The starting design is an 88-residue minibinder, modelled against a bacterial D-tyrosyl-tRNA(Tyr) deacylase, an enzyme that removes D-amino acids wrongly loaded onto tRNA. The model gives this design no reliable position on the target, so it offers no trustworthy contacts to read at the outset. Every structure here is computed, and each verdict on binding is a prediction that rests on a score of the modelled interface; nothing has been measured.

Target sequence: MIIVIQRVKKARIINLKETEIQRGLVVLIAFENNDIEEKFQKVINKILNLRVFEDENKKINLSVKDINGEILLVPNFTLAGYLKGNRPSFDNAMSIERAREFFEKLKQEFLMSYSKIKFGKFQTYMELELINDGPFTLIYNL

Starting design: MTIKEMAAALVAADGKTLTAKDNPELLAIANELIRRAEAGGDPEIPSLFVLREEKGVVYTIEADGYDINLVKDKKGDIFVHAEEAAPQ

Residues are numbered along each chain as shown. Each candidate carries one change to the template, the best-ranked design up to that point, and replaces it only if it ranks better. The starting design is the first template.

Candidate 1: A86V

A86V leaves predicted affinity about where it was, and the template stays the same. Position 86 lies in a loop near the binder's C-terminus. The change enlarges a small nonpolar side chain without adding charge or polarity. Neither the template nor the candidate has a dependable placement on the target, so there is no sound contact to compare, and the flat result says little about what this loop does at an interface.

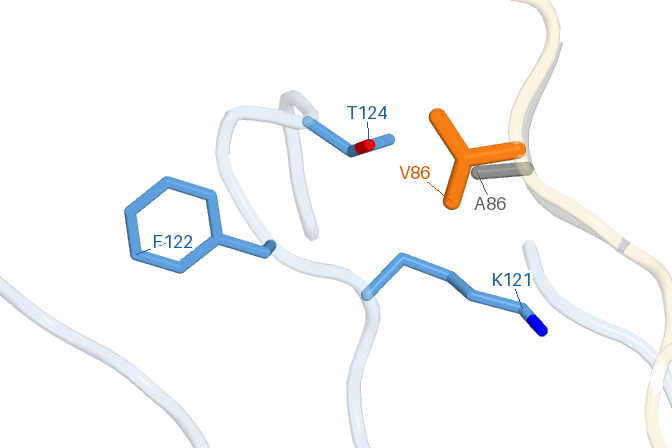
Close-up of A86V, with the old side chain in gray, the new one in orange and target residues K121, F122 and T124 in blue. Here and below, any dashes link polar atoms that lie close in one sampled model; the text follows the consensus of the predictions, so the two can differ.

Candidate 2: E84D

With E84D, predicted affinity again holds roughly level, so the template is kept. Residue 84 is in the binder's strand 5. Aspartate keeps the negative charge of glutamate but carries it on a shorter side chain. That conservation may be why the ranking hardly moves, though the inference is weak: neither model places the binder confidently, and no partner for the acid can be named.

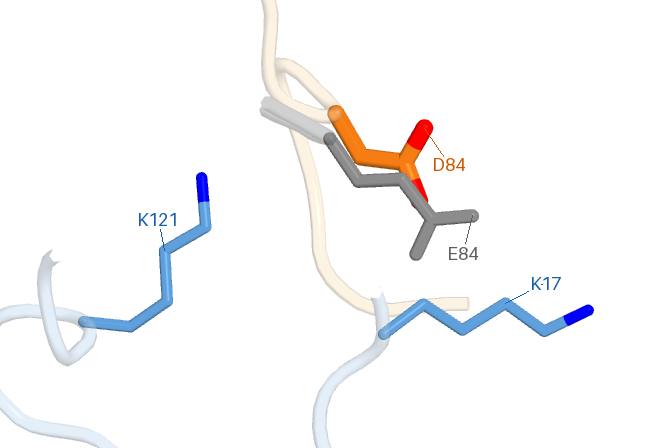
Close-up of E84D, with target residues K17 and K121.

Candidate 3: V50Q

V50Q ranks worse than the template, which is retained. Position 50 is in strand 2, where the change swaps a branched, nonpolar side chain for a longer, polar one. Glutamine can form hydrogen bonds that valine cannot, but it gives up nonpolar character. Whether that loss matters against the target or within the binder itself cannot be settled, because neither version has a pose firm enough to show contacts.

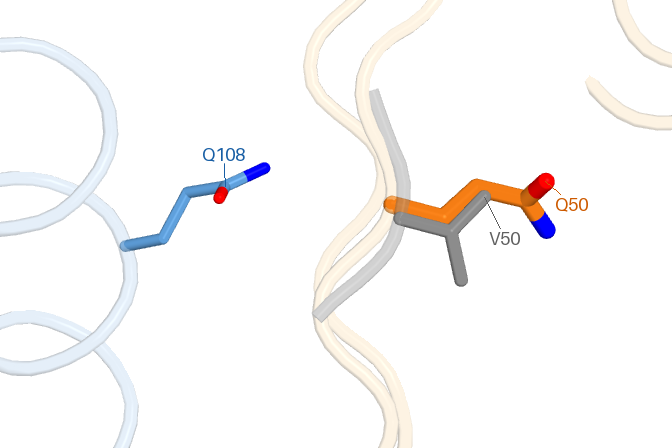
Close-up of V50Q, with target residue Q108.

Candidate 4: L51R

Predicted affinity falls with L51R, and the template does not change. One residue along strand 2 from the previous change, a nonpolar leucine becomes a long, positively charged arginine. An arginine needs an acidic or polar partner to repay the cost of burying its charge. No such partner can be identified here, since both models leave the binder's position uncertain. The fall is therefore a fact of the ranking without a structural explanation.

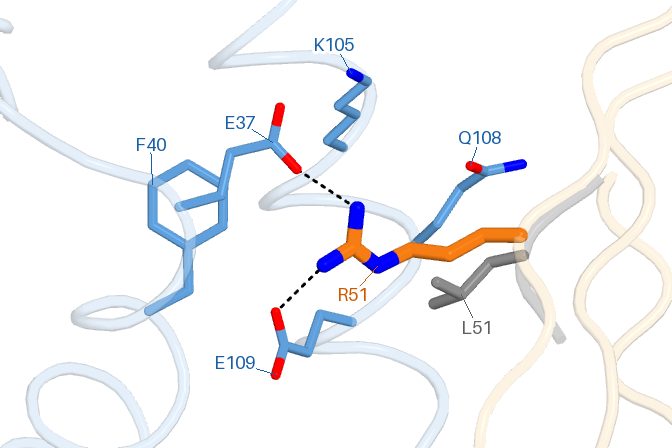
Close-up of L51R, with target residues E37, F40, K105, Q108 and E109.

Candidate 5: E53D

E53D ranks worse, so the template carries on as before. Residue 53 is also in strand 2. As at position 84, glutamate is shortened to aspartate with its negative charge intact, but this time the ranking drops. Charge alone cannot account for the difference, because it is unchanged. With no dependable pose before or after, the contacts do not explain the result.

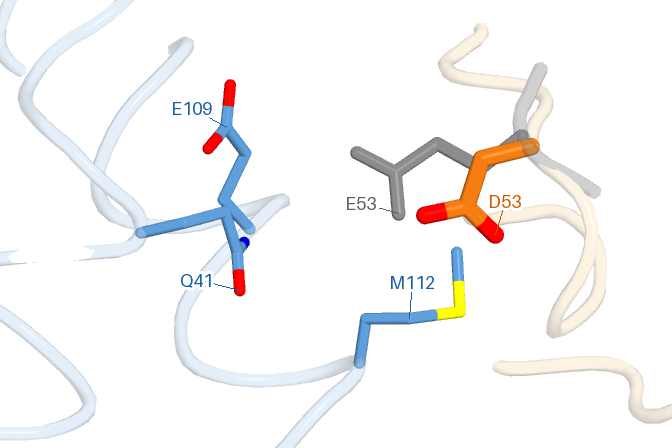
Close-up of E53D, with target residues Q41, E109 and M112.

Candidate 6: E53Y

Replacing the same glutamate with tyrosine also lowers the predicted ranking, and the template stands. E53Y removes the negative charge and brings in a bulky aromatic ring with a polar hydroxyl. Such a side chain can be useful at an interface when it has a surface to lie against, but the model does not settle on one. The binder's placement remains uncertain in both versions, so the cause of the drop stays open.

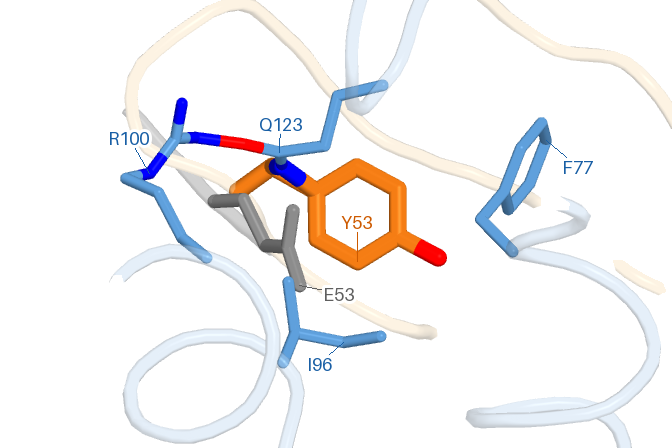
Close-up of E53Y, with the old binder laid onto the new pose and target residues F77, I96, R100 and Q123.

Candidate 7: N69Y

N69Y ranks better than the template and becomes the new one. Position 69 is in strand 4. The starting asparagine has no assignable contact, whereas the tyrosine is modelled with hydrogen bonds to the target's E104 and K107 and with its side chain against E104, Q108 and L111. All four residues belong to a target helix. Tyrosine plausibly suits this mixed surface because it combines a broad aromatic ring with a polar hydroxyl, while asparagine is smaller and has no ring.

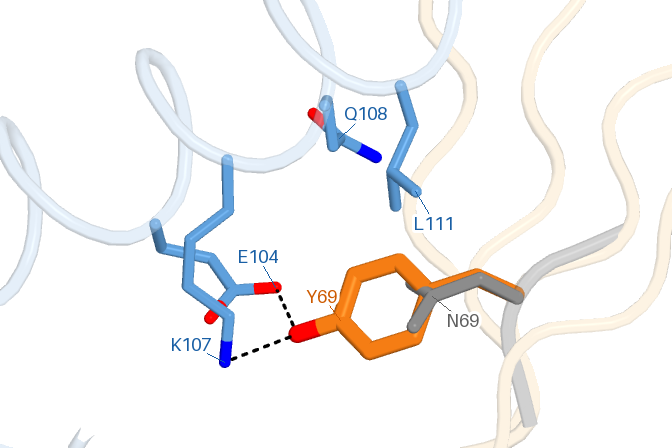
Close-up of N69Y, with target residues E104, K107, Q108 and L111.

Candidate 8: V71D

V71D ranks far worse, and the template remains the N69Y design. In that template V71, two residues along strand 4 from Y69, rests against the target's L111 and M112, both nonpolar helix residues. The aspartate version has no reliable placement, so those contacts can no longer be assigned. A likely reason is that a negative charge is a poor substitute for a nonpolar side chain facing leucine and methionine.

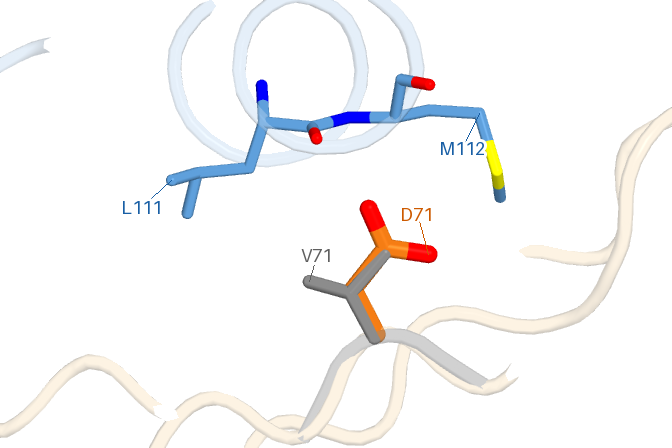
Close-up of V71D, with the variant laid onto the earlier design's pose and target residues L111 and M112.

Candidate 9: F49W

F49W makes little difference to predicted affinity, so the template is unchanged. F49 sits in strand 2 and has only marginal contact with the target's Q108. Tryptophan, a larger aromatic, ends up with the same slight contact. Extra ring area evidently finds no additional surface in this model, which fits the level ranking.

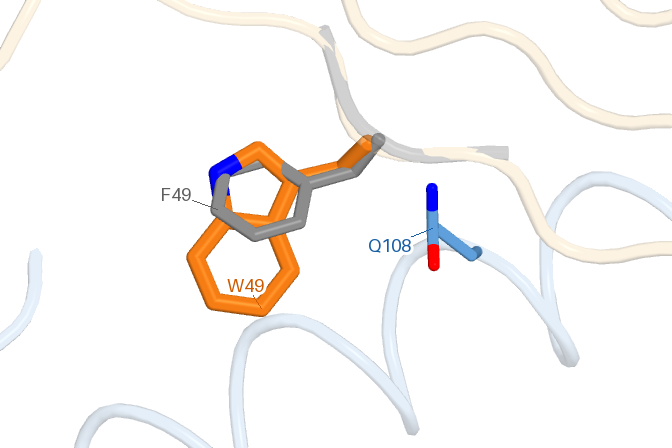
Close-up of F49W, with target residue Q108.

Candidate 10: L51Y

L51Y ranks about level with the template, which is kept. L51 lies against the target's Q108 and E109, and the tyrosine covers the same pair. The unchanged footprint is consistent with the unchanged ranking. One neighbouring detail differs: the binder's E53 is no longer modelled close to the target's E109, which removes a contact between two negative charges. That relief does not show up as a predicted gain.

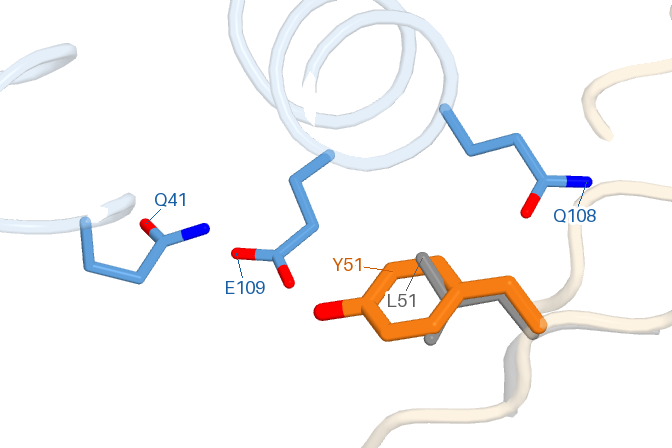
Close-up of L51Y, with target residues Q41, Q108 and E109.

Candidate 11: E53R

E53R ranks far better, and the template now carries N69Y/E53R. In the previous template, the binder's E53 sits close to the target's E109, an unfavorable pairing of like charges. Arginine reverses the charge on the binder's side, forms a salt bridge with E109 and also lies against M112. V71 loses its contact with M112 in the same model. Exchanging repulsion for attraction is the probable source of the large predicted gain.

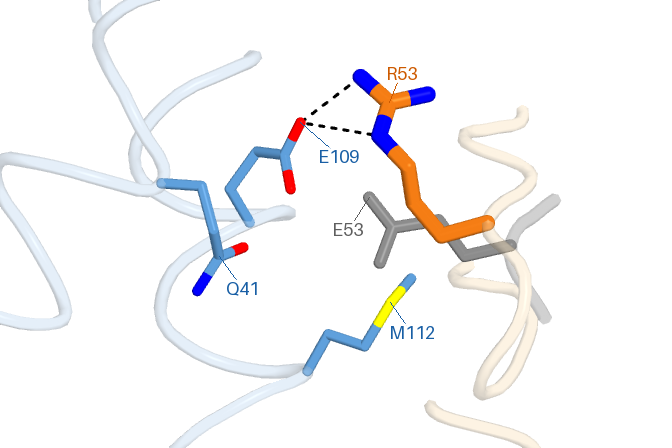
Close-up of E53R, with target residues Q41, E109 and M112.

Candidate 12: E83A

Predicted affinity falls with E83A, and the template is retained. E83, in strand 5, forms salt bridges with two lysines of the target, K107 and K121. Alanine has no charge to offer and keeps no steady contact with the target. Elsewhere, F49 gains contact with E104, and the backbone of A85 gains a hydrogen bond to K121. These additions do not make up the difference; losing the acid that faces two lysines is the likely cause.

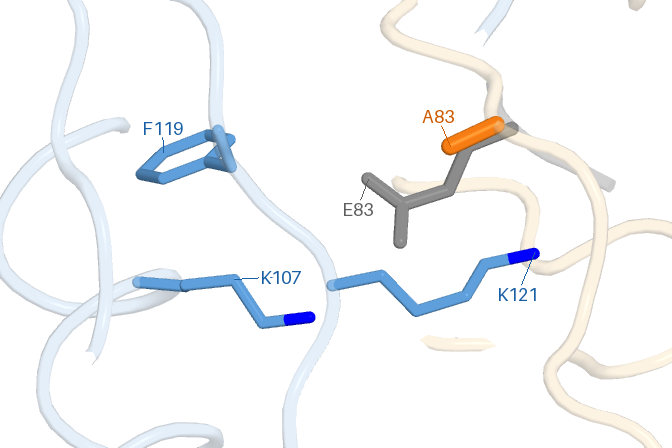
Close-up of E83A, with target residues K107, F119 and K121.

Candidate 13: V71L

V71L ranks far worse, so the template holds. In the current template V71 touches the target's L111. Leucine reaches both L111 and M112, and F49 picks up contacts with K105 and Q108. By contact alone this candidate looks richer, yet its predicted affinity drops sharply. The listed contacts do not explain the result. Leucine is as nonpolar as valine but larger, so a poor fit for the added bulk is possible, though not shown.

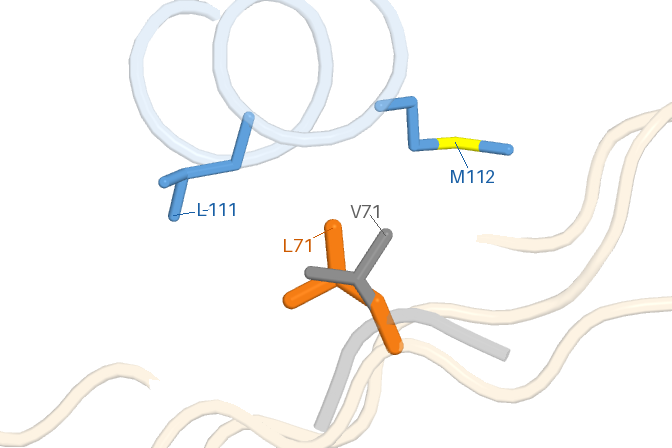
Close-up of V71L, with target residues L111 and M112.

Candidate 14: F49R

F49R brings a large rise in predicted affinity and becomes the template, now N69Y/E53R/F49R. F49 had only a marginal contact with Q108. The arginine forms a salt bridge with the target's E101 and lies against E104, while the backbone of residue 49 makes a hydrogen bond to Q108. Y69 gives up its packing against E104 in exchange. A positive charge probably suits this spot because the neighbouring part of the target helix presents acids, which an aromatic ring cannot pair with in a salt bridge.

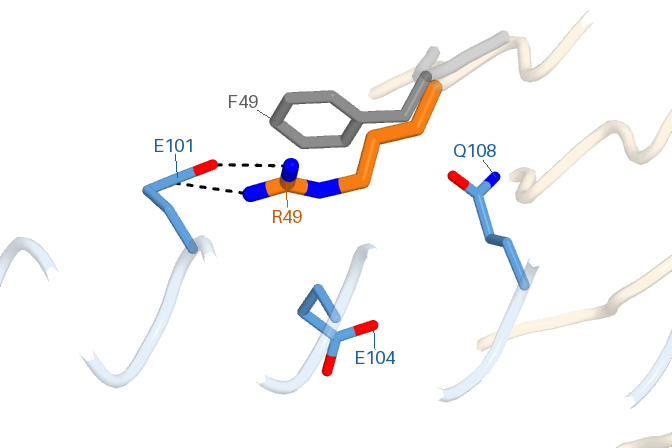
Close-up of F49R, with target residues E101, E104 and Q108.

Candidate 15: H81V

H81V ranks far worse, leaving the template in place. H81, in strand 5, lies against the target's L111 and F119. Valine keeps only a slight contact with L111 and none with F119, and E83 loses its salt bridge with K121. The smaller side chain, which also lacks an aromatic ring, probably covers this nonpolar patch less well. The disturbance at E83 may add to the fall, and the two effects cannot be separated here.

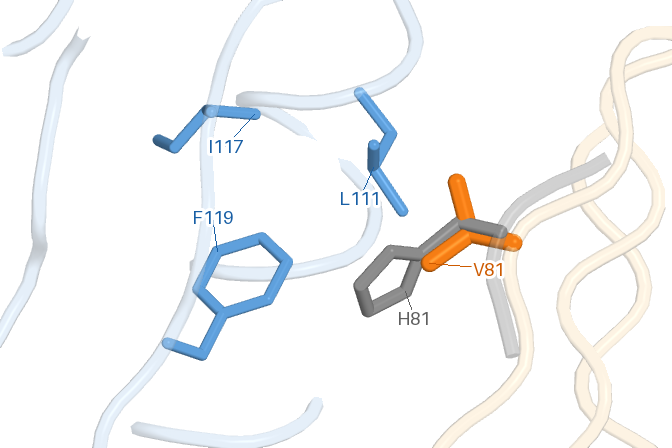
Close-up of H81V, with target residues L111, I117 and F119.

Candidate 16: E84M

With E84M, predicted affinity is nearly unchanged and the template stays. E84 packs against the target's K17 and forms a salt bridge with it, while its backbone makes a hydrogen bond to K121. Methionine has no charge, so the salt bridge goes, and the packing on K17 goes too; the backbone hydrogen bond remains. The level ranking suggests that the K17 contact contributes little to the prediction.

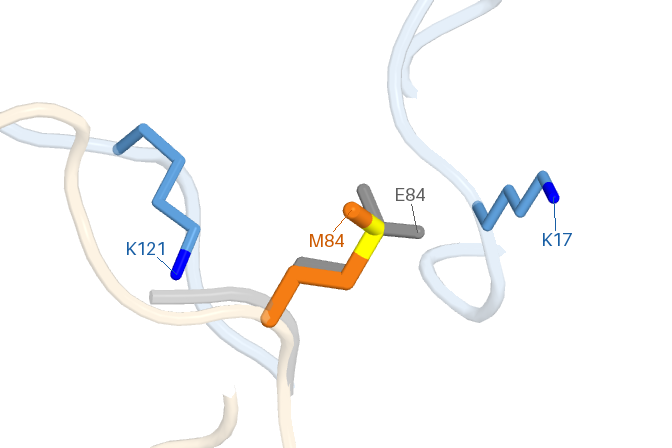
Close-up of E84M, with target residues K17 and K121.

Candidate 17: E83W

E83W ranks far worse, and the template is not replaced. E83 again starts with salt bridges to K107 and K121. Tryptophan lies against K107, F119, G120 and K121, a broader set of neighbours, but it cannot form either salt bridge. Y69 also loses contact with Q108, and E84 loses its salt bridge with K17. The missing negative charge is a reasonable explanation, since added surface contact does not compensate for it.

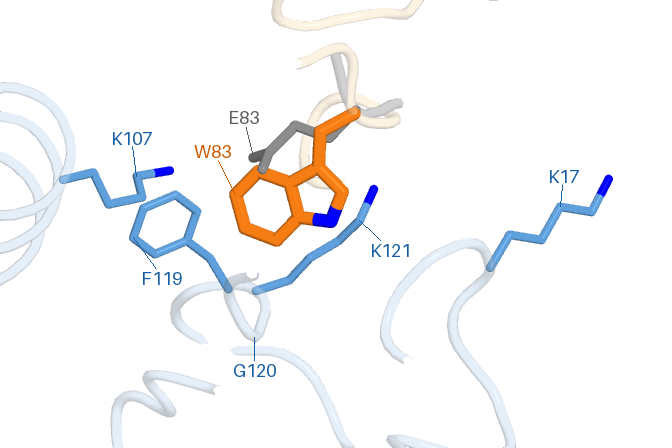
Close-up of E83W, with target residues K17, K107, F119, G120 and K121.

Candidate 18: V57T

V57T ranks on a par with the template, which carries forward untouched. V57 is in strand 3 and only grazes the target's M112; threonine does the same. The two side chains are similar in size, although threonine adds a hydroxyl. With so little contact on either side of the change, a flat prediction is unsurprising.

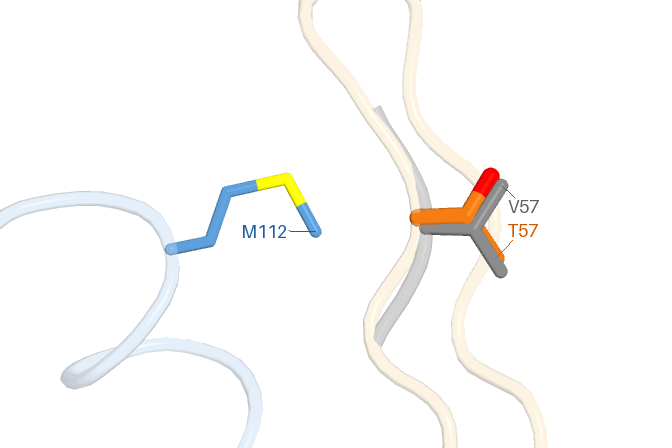
Close-up of V57T, with target residue M112.

Candidate 19: A86V

A86V, now made on the N69Y/E53R/F49R template, once more leaves predicted affinity about the same, and the template stands. Here the pose can be read: A86 has slight contact with the target's K121, and valine packs against it more fully. The additional contact brings no clear predicted benefit, perhaps because a small nonpolar side chain has little to offer a charged lysine.

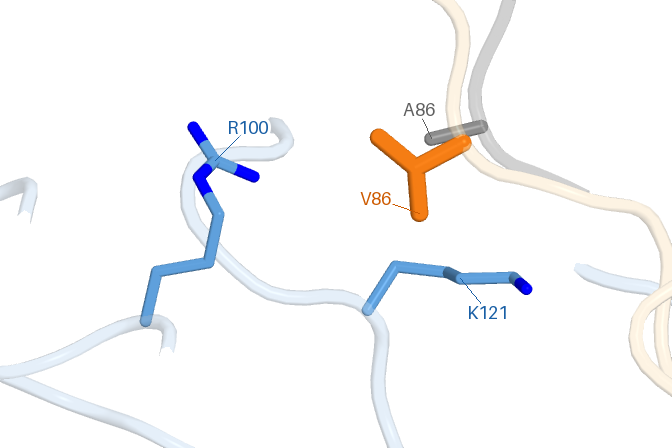
Close-up of A86V on the later template, with target residues R100 and K121.

The best-ranked design

The overall best is the N69Y/E53R/F49R design, which ranks far better than the starting design and has a confident predicted interface.

Final design: MTIKEMAAALVAADGKTLTAKDNPELLAIANELIRRAEAGGDPEIPSLRVLRREKGVVYTIEADGYDIYLVKDKKGDIFVHAEEAAPQ

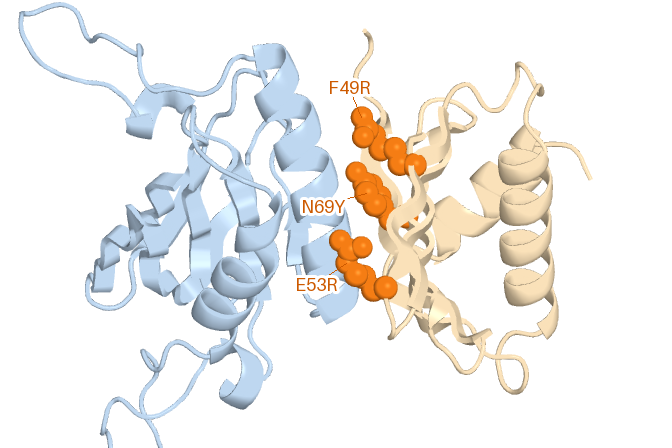
The whole final complex, with the target in pale blue, the binder in pale orange and the side chains that differ from the starting design as orange spheres.

What this target wants from a binder

The predictions favor a binder whose strands cover the target helix running from E101 to M112 and reach the nearby F119 and K121. That surface mixes acids, lysines and nonpolar side chains, and the binder needs to match each in its place.

Opposite the acids, the predictions favor positive charge. R49 pairs with E101 and R53 with E109, and each arginine came with a large predicted gain when introduced alone. At position 49, exchanging one aromatic for another made no difference. At position 53, aspartate and tyrosine both ranked worse than glutamate, but in models too uncertain to say why.

Opposite the lysines, they favor negative charge at position 83. E83 pairs with K107 and K121, and neither alanine nor tryptophan replaces it. The acid at 84 matters less: aspartate and methionine both ranked about level with it, despite its salt bridge to K17.

Around L111, the favored side chains are nonpolar or aromatic, and size matters. Valine is the best of the three residues tried at 71; aspartate and leucine both ranked far worse, the latter without a clear reason in the contacts. H81 covers L111 and F119 better than valine does. Y69 adds hydrogen bonds to E104 and K107 alongside its packing, though only asparagine was compared with it.

Position 51 accepts leucine or tyrosine against Q108 and E109. Arginine ranked worse there, before a dependable pose existed, so a positive charge near an acid is no guarantee of a gain. Glutamine at 50 also ranked worse, with the same uncertainty. Positions 57 and 86 tolerate the small changes tried.

The final model also has K55, V58, T60 and F79 in contact with the target, but no change tested them. D14 sits near the target's E18, a pairing of like charges that also remains untested. What to avoid, on these predictions, is an acid facing E109, a charge against L111 and M112, the loss of the acid at 83, and the assumption that more contact means a better rank.